Changing a nanobody against Halobacillus acyl carrier protein

A tryptophan, the only one in this Halobacillus acyl carrier protein, sat at the end of a helix and against CDR3 of the starting nanobody. Every structure and binding effect described here was computed, not measured.

Target: MADVFDFDQFKSKKEMKKVTKENIVYEIFLSTVTYVQRHSVVYYDNPLEYITTDTSLYDLFKGDHTSFFTAFEELIQYWNIDIDLKETLPADQEFDRFSTIGDVCMFIERRVDGSNA

Starting nanobody: QVQLVESGGGLVQAGGSLRLSCAASGYTSGIRIMGWFRQAPGKEREGVAAMRLLSDTTLYADSVKGRFTISRDKGKNTVYLQMDSLKPEDTATYYCAASQVIPGGRLYNHWGQGTQVTVSS

Predicted complex (target, then binder):
């Protein structure tokens, strides 16, 4: 995931949205890795060196659904996403719904720029 | 609402130092980046320094690299700008800024009222 960190993140007008979009995609990845690593069984001191969008959530959590649910809950709270957690993450299907870090990132990205209807 | 309160501005001789502070208060959940901008009379507002709060990743304008340092208190939404080796061209109003994800997943930017920094020769 390429790091795009510049001062255009503070512009509020849509005409800078391309640059802002790239910055927010990286923030989504960073926060996903951060909250996943707080709860996962597999832990890295330098997670951004080892974790990519293709990294398996099942492998990171060693199949622990509860820890993944907790990480996901904290992550969506960080992004202020209002969803039904039990509908989004049905019991025993969490890793079927979200297989990789990238799957979680896409879920958040779809919901950051607008209302979650 | 988020309120950003700057402090630490003032008058200083060239070569001197100042330390600015910015504290965020109110509904601070979801603040992801805090930073500093400045604006001199007749000029456009420009970025000075910023920090991602989750990773402590920093960003500096080329004109201040090596002279200014952004830092934060752990676990708080307070950032600092240590300004060393100040030059007359650093004279400006310095604004704190914060980028936040608010309810509904929307991005919103907050600005402080500004603090004056004047560097005399």
């Amino acid at each position: 995931m390429a790091d795009v960190f510049d001062f255009d993140q503070f512009k509020s007008k849509k005409e800078m949205k391309k640059v802002t979009k790239e910055n927010i995609v990286y923030e989504i990845f960073l926060s996903t890795v951060t909250y996943v690593q707080r709860h996962s069984v597999v832990y890295y001191d330098n997670p951004l060196e080892y974790i990519t969008t293709d990294t398996s959530l099942y492998d990171l959590f060693k199949g622990d659904h509860t820890s993944f649910f907790t990480a996901f809950e904290e992550l969506i709270q960080y992004w202020n996403i209002d969803i039904d957690l039990k509908e989004t993450l049905p019991a025993d299907q969490e890793f079927d719904r979200f297989s990789t870090i990238g799957d979680v990132c896409m879920f958040i990205e779809r919901r950051v720029d607008g209302s979650n209807a | 609402q988020v309120q950003l309160v700057e402090s630490g501005g003032g008058l200083v001789q060239a070569g001197g130092s100042l330390r600015l502070s910015c504290a965020a208060s109110g509904y601070t959940s979801g603040i992801r980046i805090m930073g500093w901008f400045r604006q001199a009379p007749g000029k456009e507002r420009e970025g000075v320094a910023a920090m991602r709060l989750l990773s402590d990743t920093t960003l500096y304008a080329d004109s201040v690299k090596g002279r200014f340092t952004i830092s934060r208190d752990k676990g708080k939404n307070t950032v600092y700008l240590q300004m060393d080796s100040l030059k007359p061209e650093d004279t400006a109003t310095y604004y704190c800024a914060a980028s936040q994800v608010i309810p509904g997943g929307r991005l919103y930017n907050h600005w402080g009222q500004g603090t004056q920094v004047t560097v005399s020769s």

Numbering is sequential along each chain and follows no antibody scheme. All changes were made in the binder, each variant building on the best design so far, called the baseline.

R52V replaced a CDR2 arginine that formed salt bridges with target Asp3 and Glu27, hydrogen-bonded to the Val4 backbone and lay against Phe5, Tyr26 and Leu30. Predicted affinity was far lower, and no reliable pose emerged. Valine was probably too short to cover this patch.

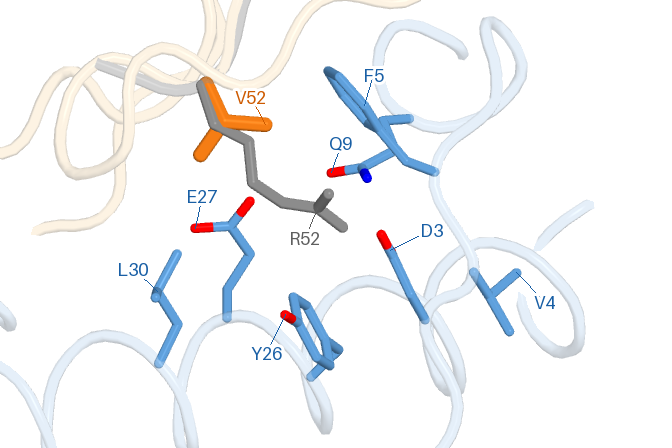
R52V laid onto the baseline pose near target Asp3, Tyr26 and Glu27, with the old side chain gray, the new one orange and target residues blue. Dashes in these pictures mark polar contacts in a single prediction; some don't hold up in repeat predictions, and the text doesn't count them.

G104R/L107M/N109D altered CDR3, where Gly104 shared a backbone hydrogen bond with target Asn80, Leu107 touched target Ile24 and Val112, and Asn109 touched target Phe10 and bonded to its backbone. The modelled interaction got weaker. With the pose uncertain, no single change could be blamed.

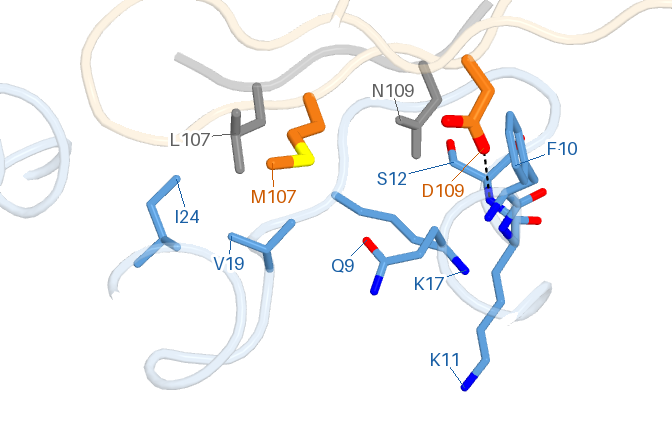
L107M and N109D near target Phe10, Lys11 and Ile24.

In CDR1, G30N/R32H changed a glycine that grazed target Tyr78 and Asn80 and an arginine hydrogen-bonded to target Gln9. Predicted affinity fell, leaving no dependable pose. Histidine's shorter reach or the loss of glycine's flexibility may have contributed.

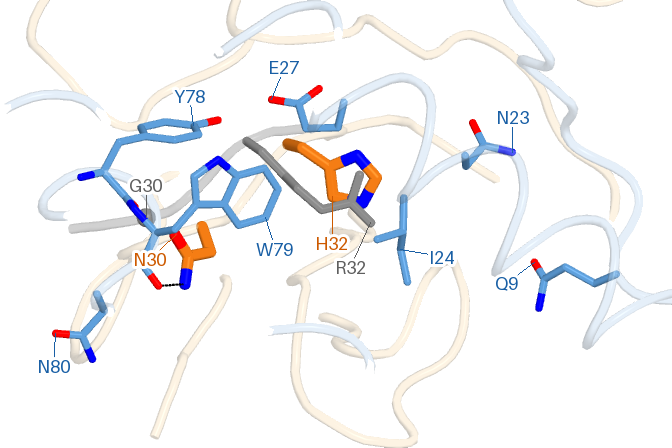
G30N and R32H near target Gln9, Tyr78 and Asn80.

I31T/L59M involved CDR1 Ile31, which had no consistent contact, and CDR2 Leu59, which rested on target Phe5, Asp6 and Phe7. The modelled interaction weakened. The new contacts were uncertain, but flexible methionine may have fitted less snugly.

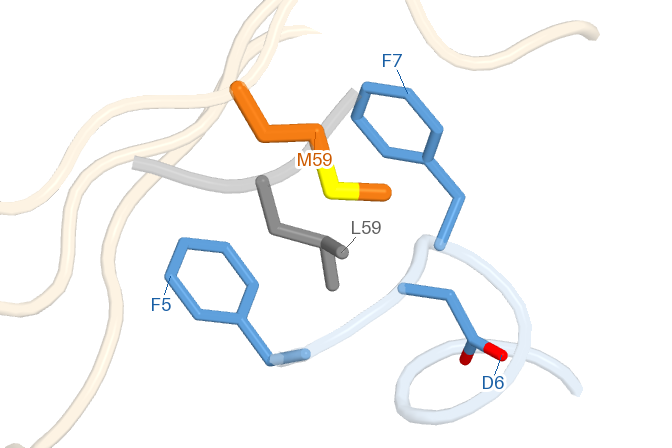
L59M beside target Phe5, Asp6 and Phe7.

I33V/T57P changed two residues touching target Phe5, with CDR1 Ile33 also reaching target Gln9 and Phe10. This variant had lower predicted affinity and no clear placement. Valine offers less nonpolar surface, and proline could have distorted CDR2.

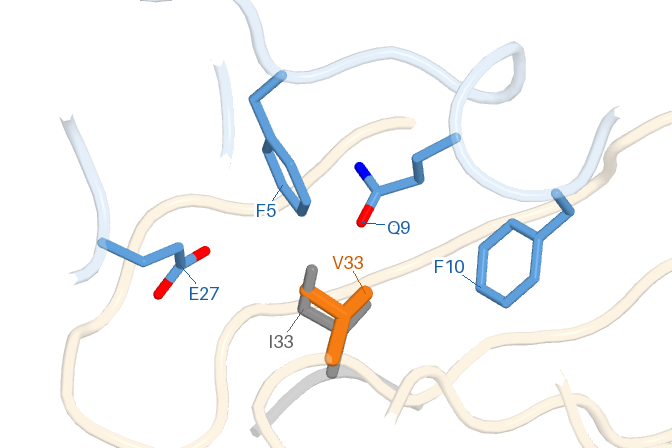
I33V near target Phe5, Gln9 and Phe10.

R52H/T57I/V101P replaced the salt-bridging arginine, the threonine beside target Phe5, and CDR3 Val101, which touched target Trp79 and bonded through its backbone to target Asn80. The modelled interaction became much weaker, with the pose unresolved. Histidine would be unlikely to keep the salt bridges, and proline has no backbone NH to donate.

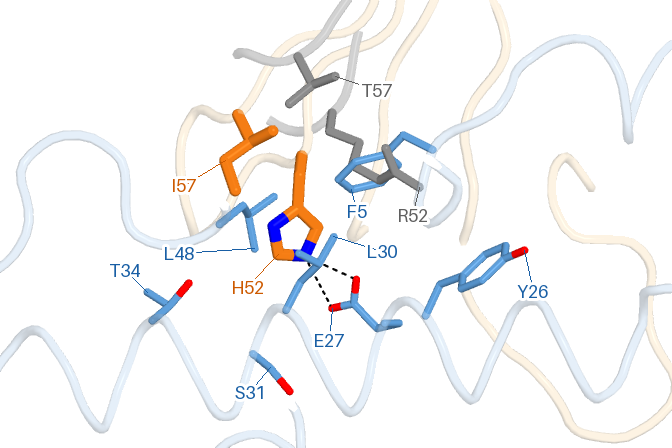
R52H and T57I near target Tyr26, Glu27 and Leu30.

R52F/V101P/I102S changed Arg52 and Val101 again, along with Ile102, which only brushed target Asn80. Predicted affinity dropped sharply, and the binder could not be placed reliably. The proline shared with the previous variant was a suspect, though it was never tested alone.

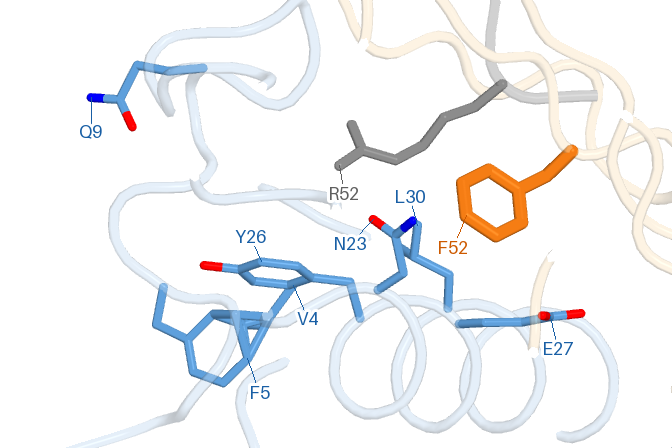
R52F near target Asn23, Tyr26, Glu27 and Leu30.

V101R changed only the valine lying against target Trp79. The result was a weaker modelled interaction without a trustworthy pose. A long, charged side chain probably suited this largely nonpolar spot poorly.

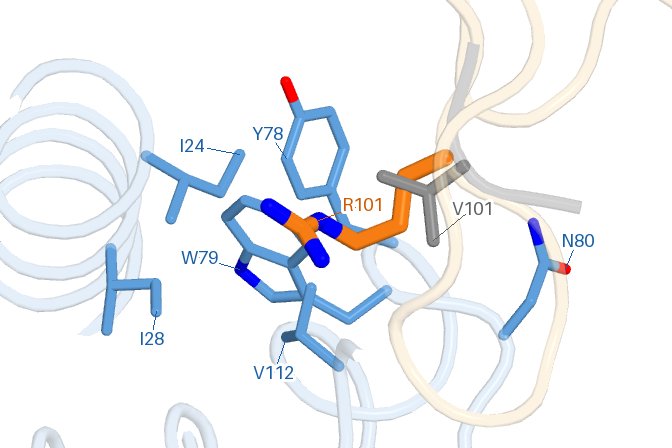
V101R laid onto the baseline pose near target Ile24, Trp79 and Asn80.

I33V/A98G trimmed the isoleucine touching target Phe5, Gln9 and Phe10, and a CDR3 alanine that skimmed target Phe10. Predicted affinity was lower and the geometry uncertain. Both losing variants with Val33 carried a second change, so its role stayed unproven.

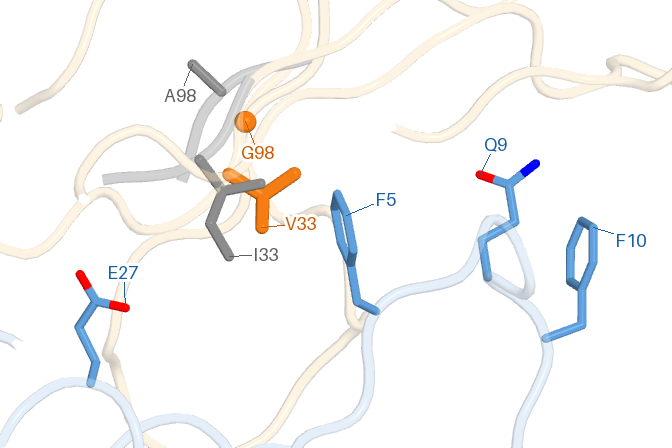
I33V and A98G near target Phe5, Gln9 and Phe10.

R52Y put an aromatic ring in place of the arginine bridging target Asp3 and Glu27. The modelled interaction got far stronger, and this variant became the baseline. Tyr52 lay against target Tyr26, Glu27 and Leu30, without the salt bridges, and the pose shifted. Binder Arg32 left target Gln9 to touch Tyr78 and bond to its backbone, while binder Ile33 traded target Phe5 and Phe10 for Asn23. A broad ring apparently covered the helix face as valine could not, favoring a pose less dependent on the target's N-terminal segment.

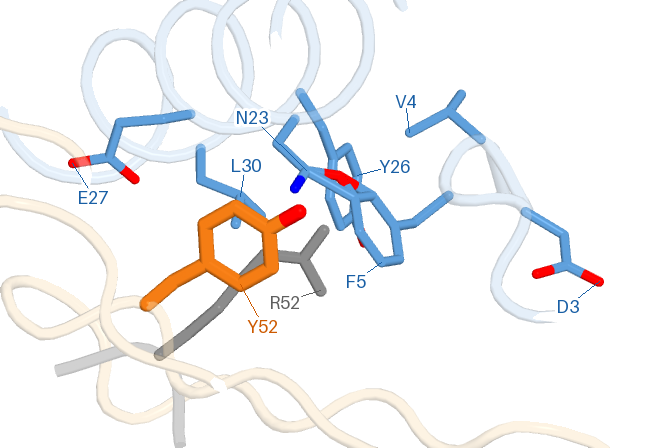
R52Y with target Asp3, Tyr26, Glu27 and Leu30.

S55A/P103M/G105N changed two marginal contacts, Ser55 near target Leu30 and Thr34 and Pro103 near target Asn80, plus Gly105, which made backbone hydrogen bonds with target Asn80 and Asp113. Predicted affinity was much lower, with no settled pose. Those bonds may require a backbone shape that glycine adopts most easily, although G105N was not isolated.

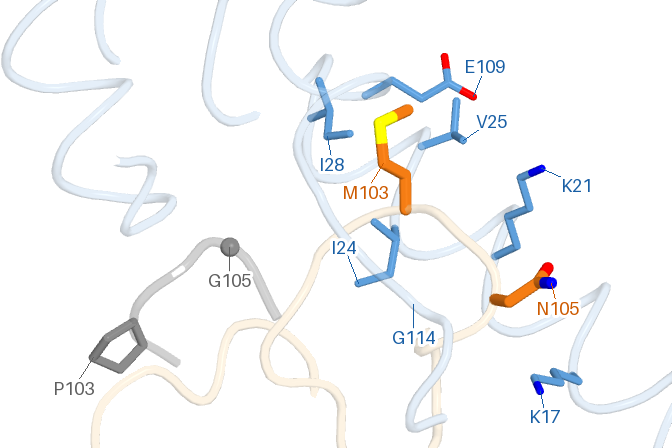
G105N and P103M laid onto the baseline pose near target Lys21, Ile24 and Gly114.

Y52F/N109L removed the hydroxyl from the ring on target Tyr26, Glu27 and Leu30, and replaced an asparagine now touching target Thr20. The modelled interaction strengthened, and both changes were carried forward. Phe52 kept the ring's contacts and added target Asn23, while Leu109 reached target Ala117 as well as Thr20. Either could have improved nonpolar packing. The hydroxyl looked dispensable, and the earlier loss with Phe52 more likely reflected its accompanying changes.

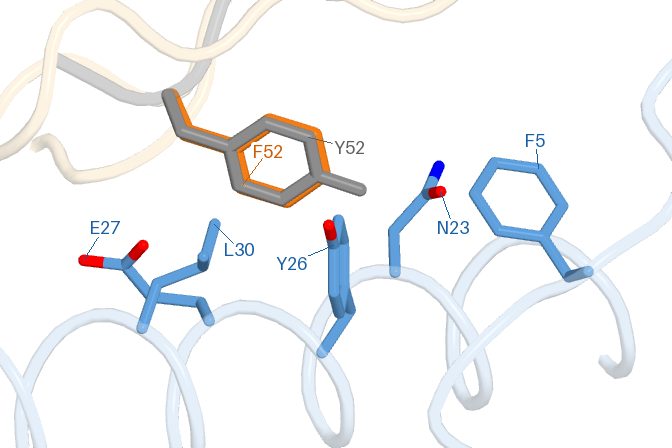
Y52F with target Asn23, Tyr26, Glu27 and Leu30.

I33F enlarged the CDR1 residue now nestled against target Asn23, Ile24 and Glu27. Predicted affinity fell steeply. Despite its size, Phe33 only grazed target Asn23 and Glu27, and binder Leu107 lost its packing against target Asp113. The ring probably did not fit the space and disturbed the neighboring interface.

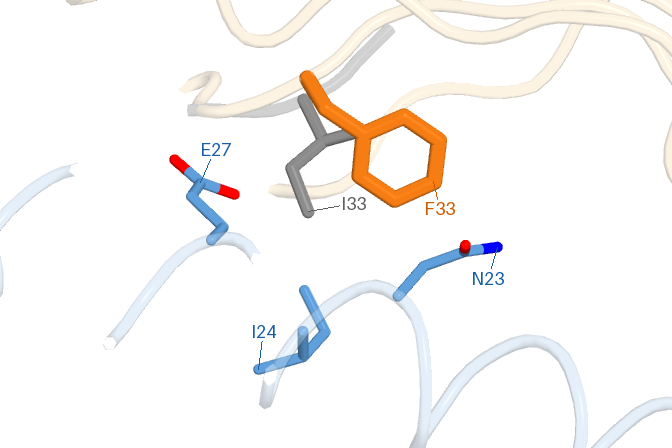
I33F beside target Asn23, Ile24 and Glu27.

L107F changed a CDR3 leucine that sat among target Ile24, Val112, Asp113 and Gly114 and shared a backbone hydrogen bond with Asp113. The modelled interaction was far weaker. No credible pose remained, but a rigid ring may have been too bulky to allow that backbone pairing.

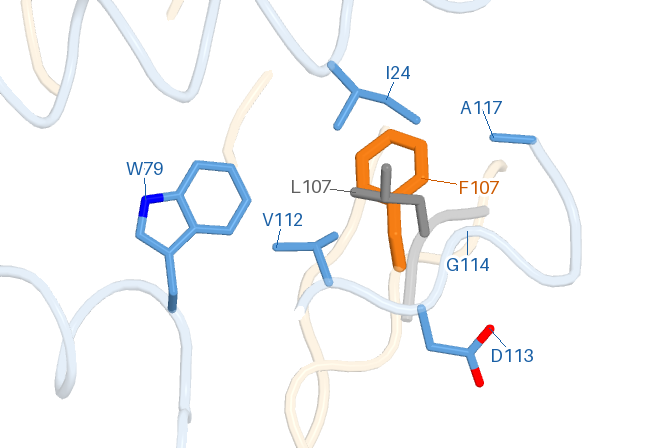
L107F near target Ile24, Trp79, Val112 and Asp113.

T57V/P103S changed the threonine now touching target Leu30 and the proline at the fringe of target Asn80. Predicted affinity was essentially unchanged, so the baseline stayed. Both new residues kept the old contacts, suggesting some tolerance at these positions.

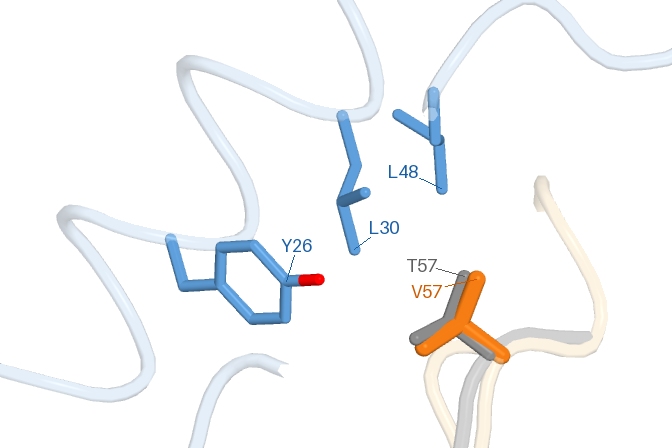
T57V near target Tyr26, Leu30 and Leu48.

R32Q/T57V/S99N combined the same threonine change with changes to Arg32, which touched target Glu27 and Tyr78 and bonded to the latter's backbone, and Ser99, which brushed target Thr20 and Ile24. Predicted affinity rose, making this the new baseline. Gln32 lost the hydrogen bond but kept both contacts and added target Trp79. Val57 gained target Tyr26, Asn99 settled against target Ile24, and binder Leu107 also reached Trp79. Closer packing around the tryptophan was a plausible cause. Since T57V had appeared in a neutral variant, the other two changes seemed likelier contributors, but none was isolated.

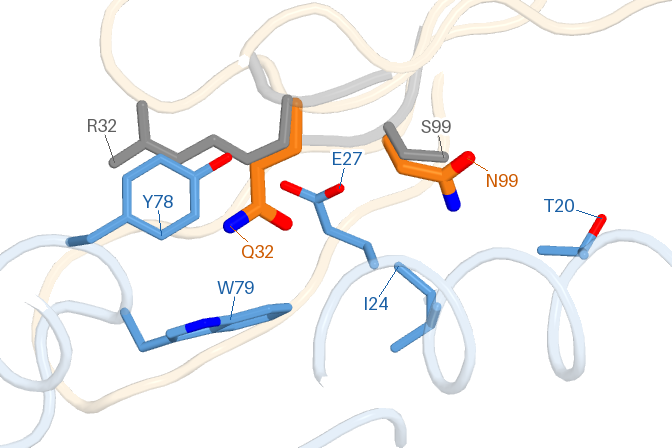
R32Q and S99N near target Ile24, Glu27, Tyr78 and Trp79.

L109I moved the branch point of the side chain touching target Thr20 and Ala117. The modelled interaction held about steady, and the baseline kept leucine. Isoleucine made the same contacts, so exact shape seemed to matter little here.

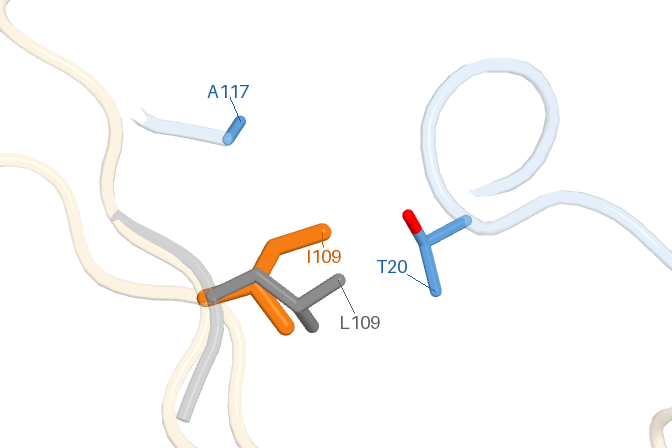
L109I beside target Thr20 and Ala117.

The best design overall carried R32Q/R52F/T57V/S99N/N109L, with far higher predicted affinity than the start and a confidently modelled interface.

Final nanobody: QVQLVESGGGLVQAGGSLRLSCAASGYTSGIQIMGWFRQAPGKEREGVAAMFLLSDVTLYADSVKGRFTISRDKGKNTVYLQMDSLKPEDTATYYCAANQVIPGGRLYLHWGQGTQVTVSS

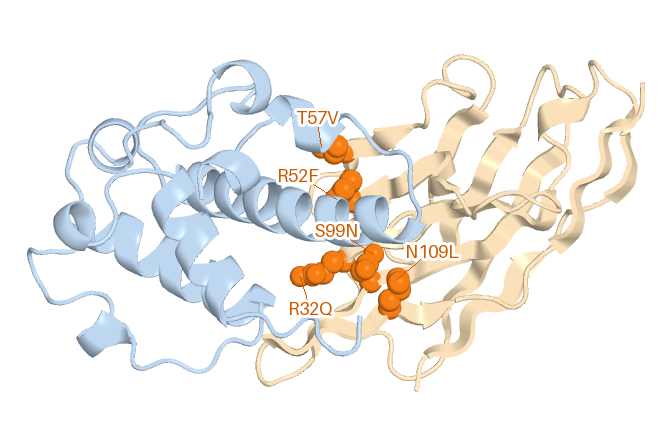
The final complex, with the target pale blue, the binder pale orange and side chains that differ from the start as orange spheres.

The predictions favor a binder that covers this target's helices with mostly uncharged side chains. The clearest preference is for tyrosine or phenylalanine at binder position 52, against target Tyr26, Glu27 and Leu30. Binder Leu54, Val57 and Leu59 extend that nonpolar surface, while framework Phe37, Arg45 and Trp111 surround target Met16. Around target Ile24 and Trp79, the favored binder residues are the aliphatic Ile33, Val101 and Leu107, accompanied by the neutral amides Gln32 and Asn99. Either leucine or isoleucine serves at binder position 109.

The predictions also favor keeping binder Gly104 and Gly105, in a stretch of CDR3 whose backbone pairs with the target loops at Asn80 and Asp113. In the binder, they argue against valine at 52, phenylalanine at 33 or 107, arginine at 101 and, less certainly, proline at 101.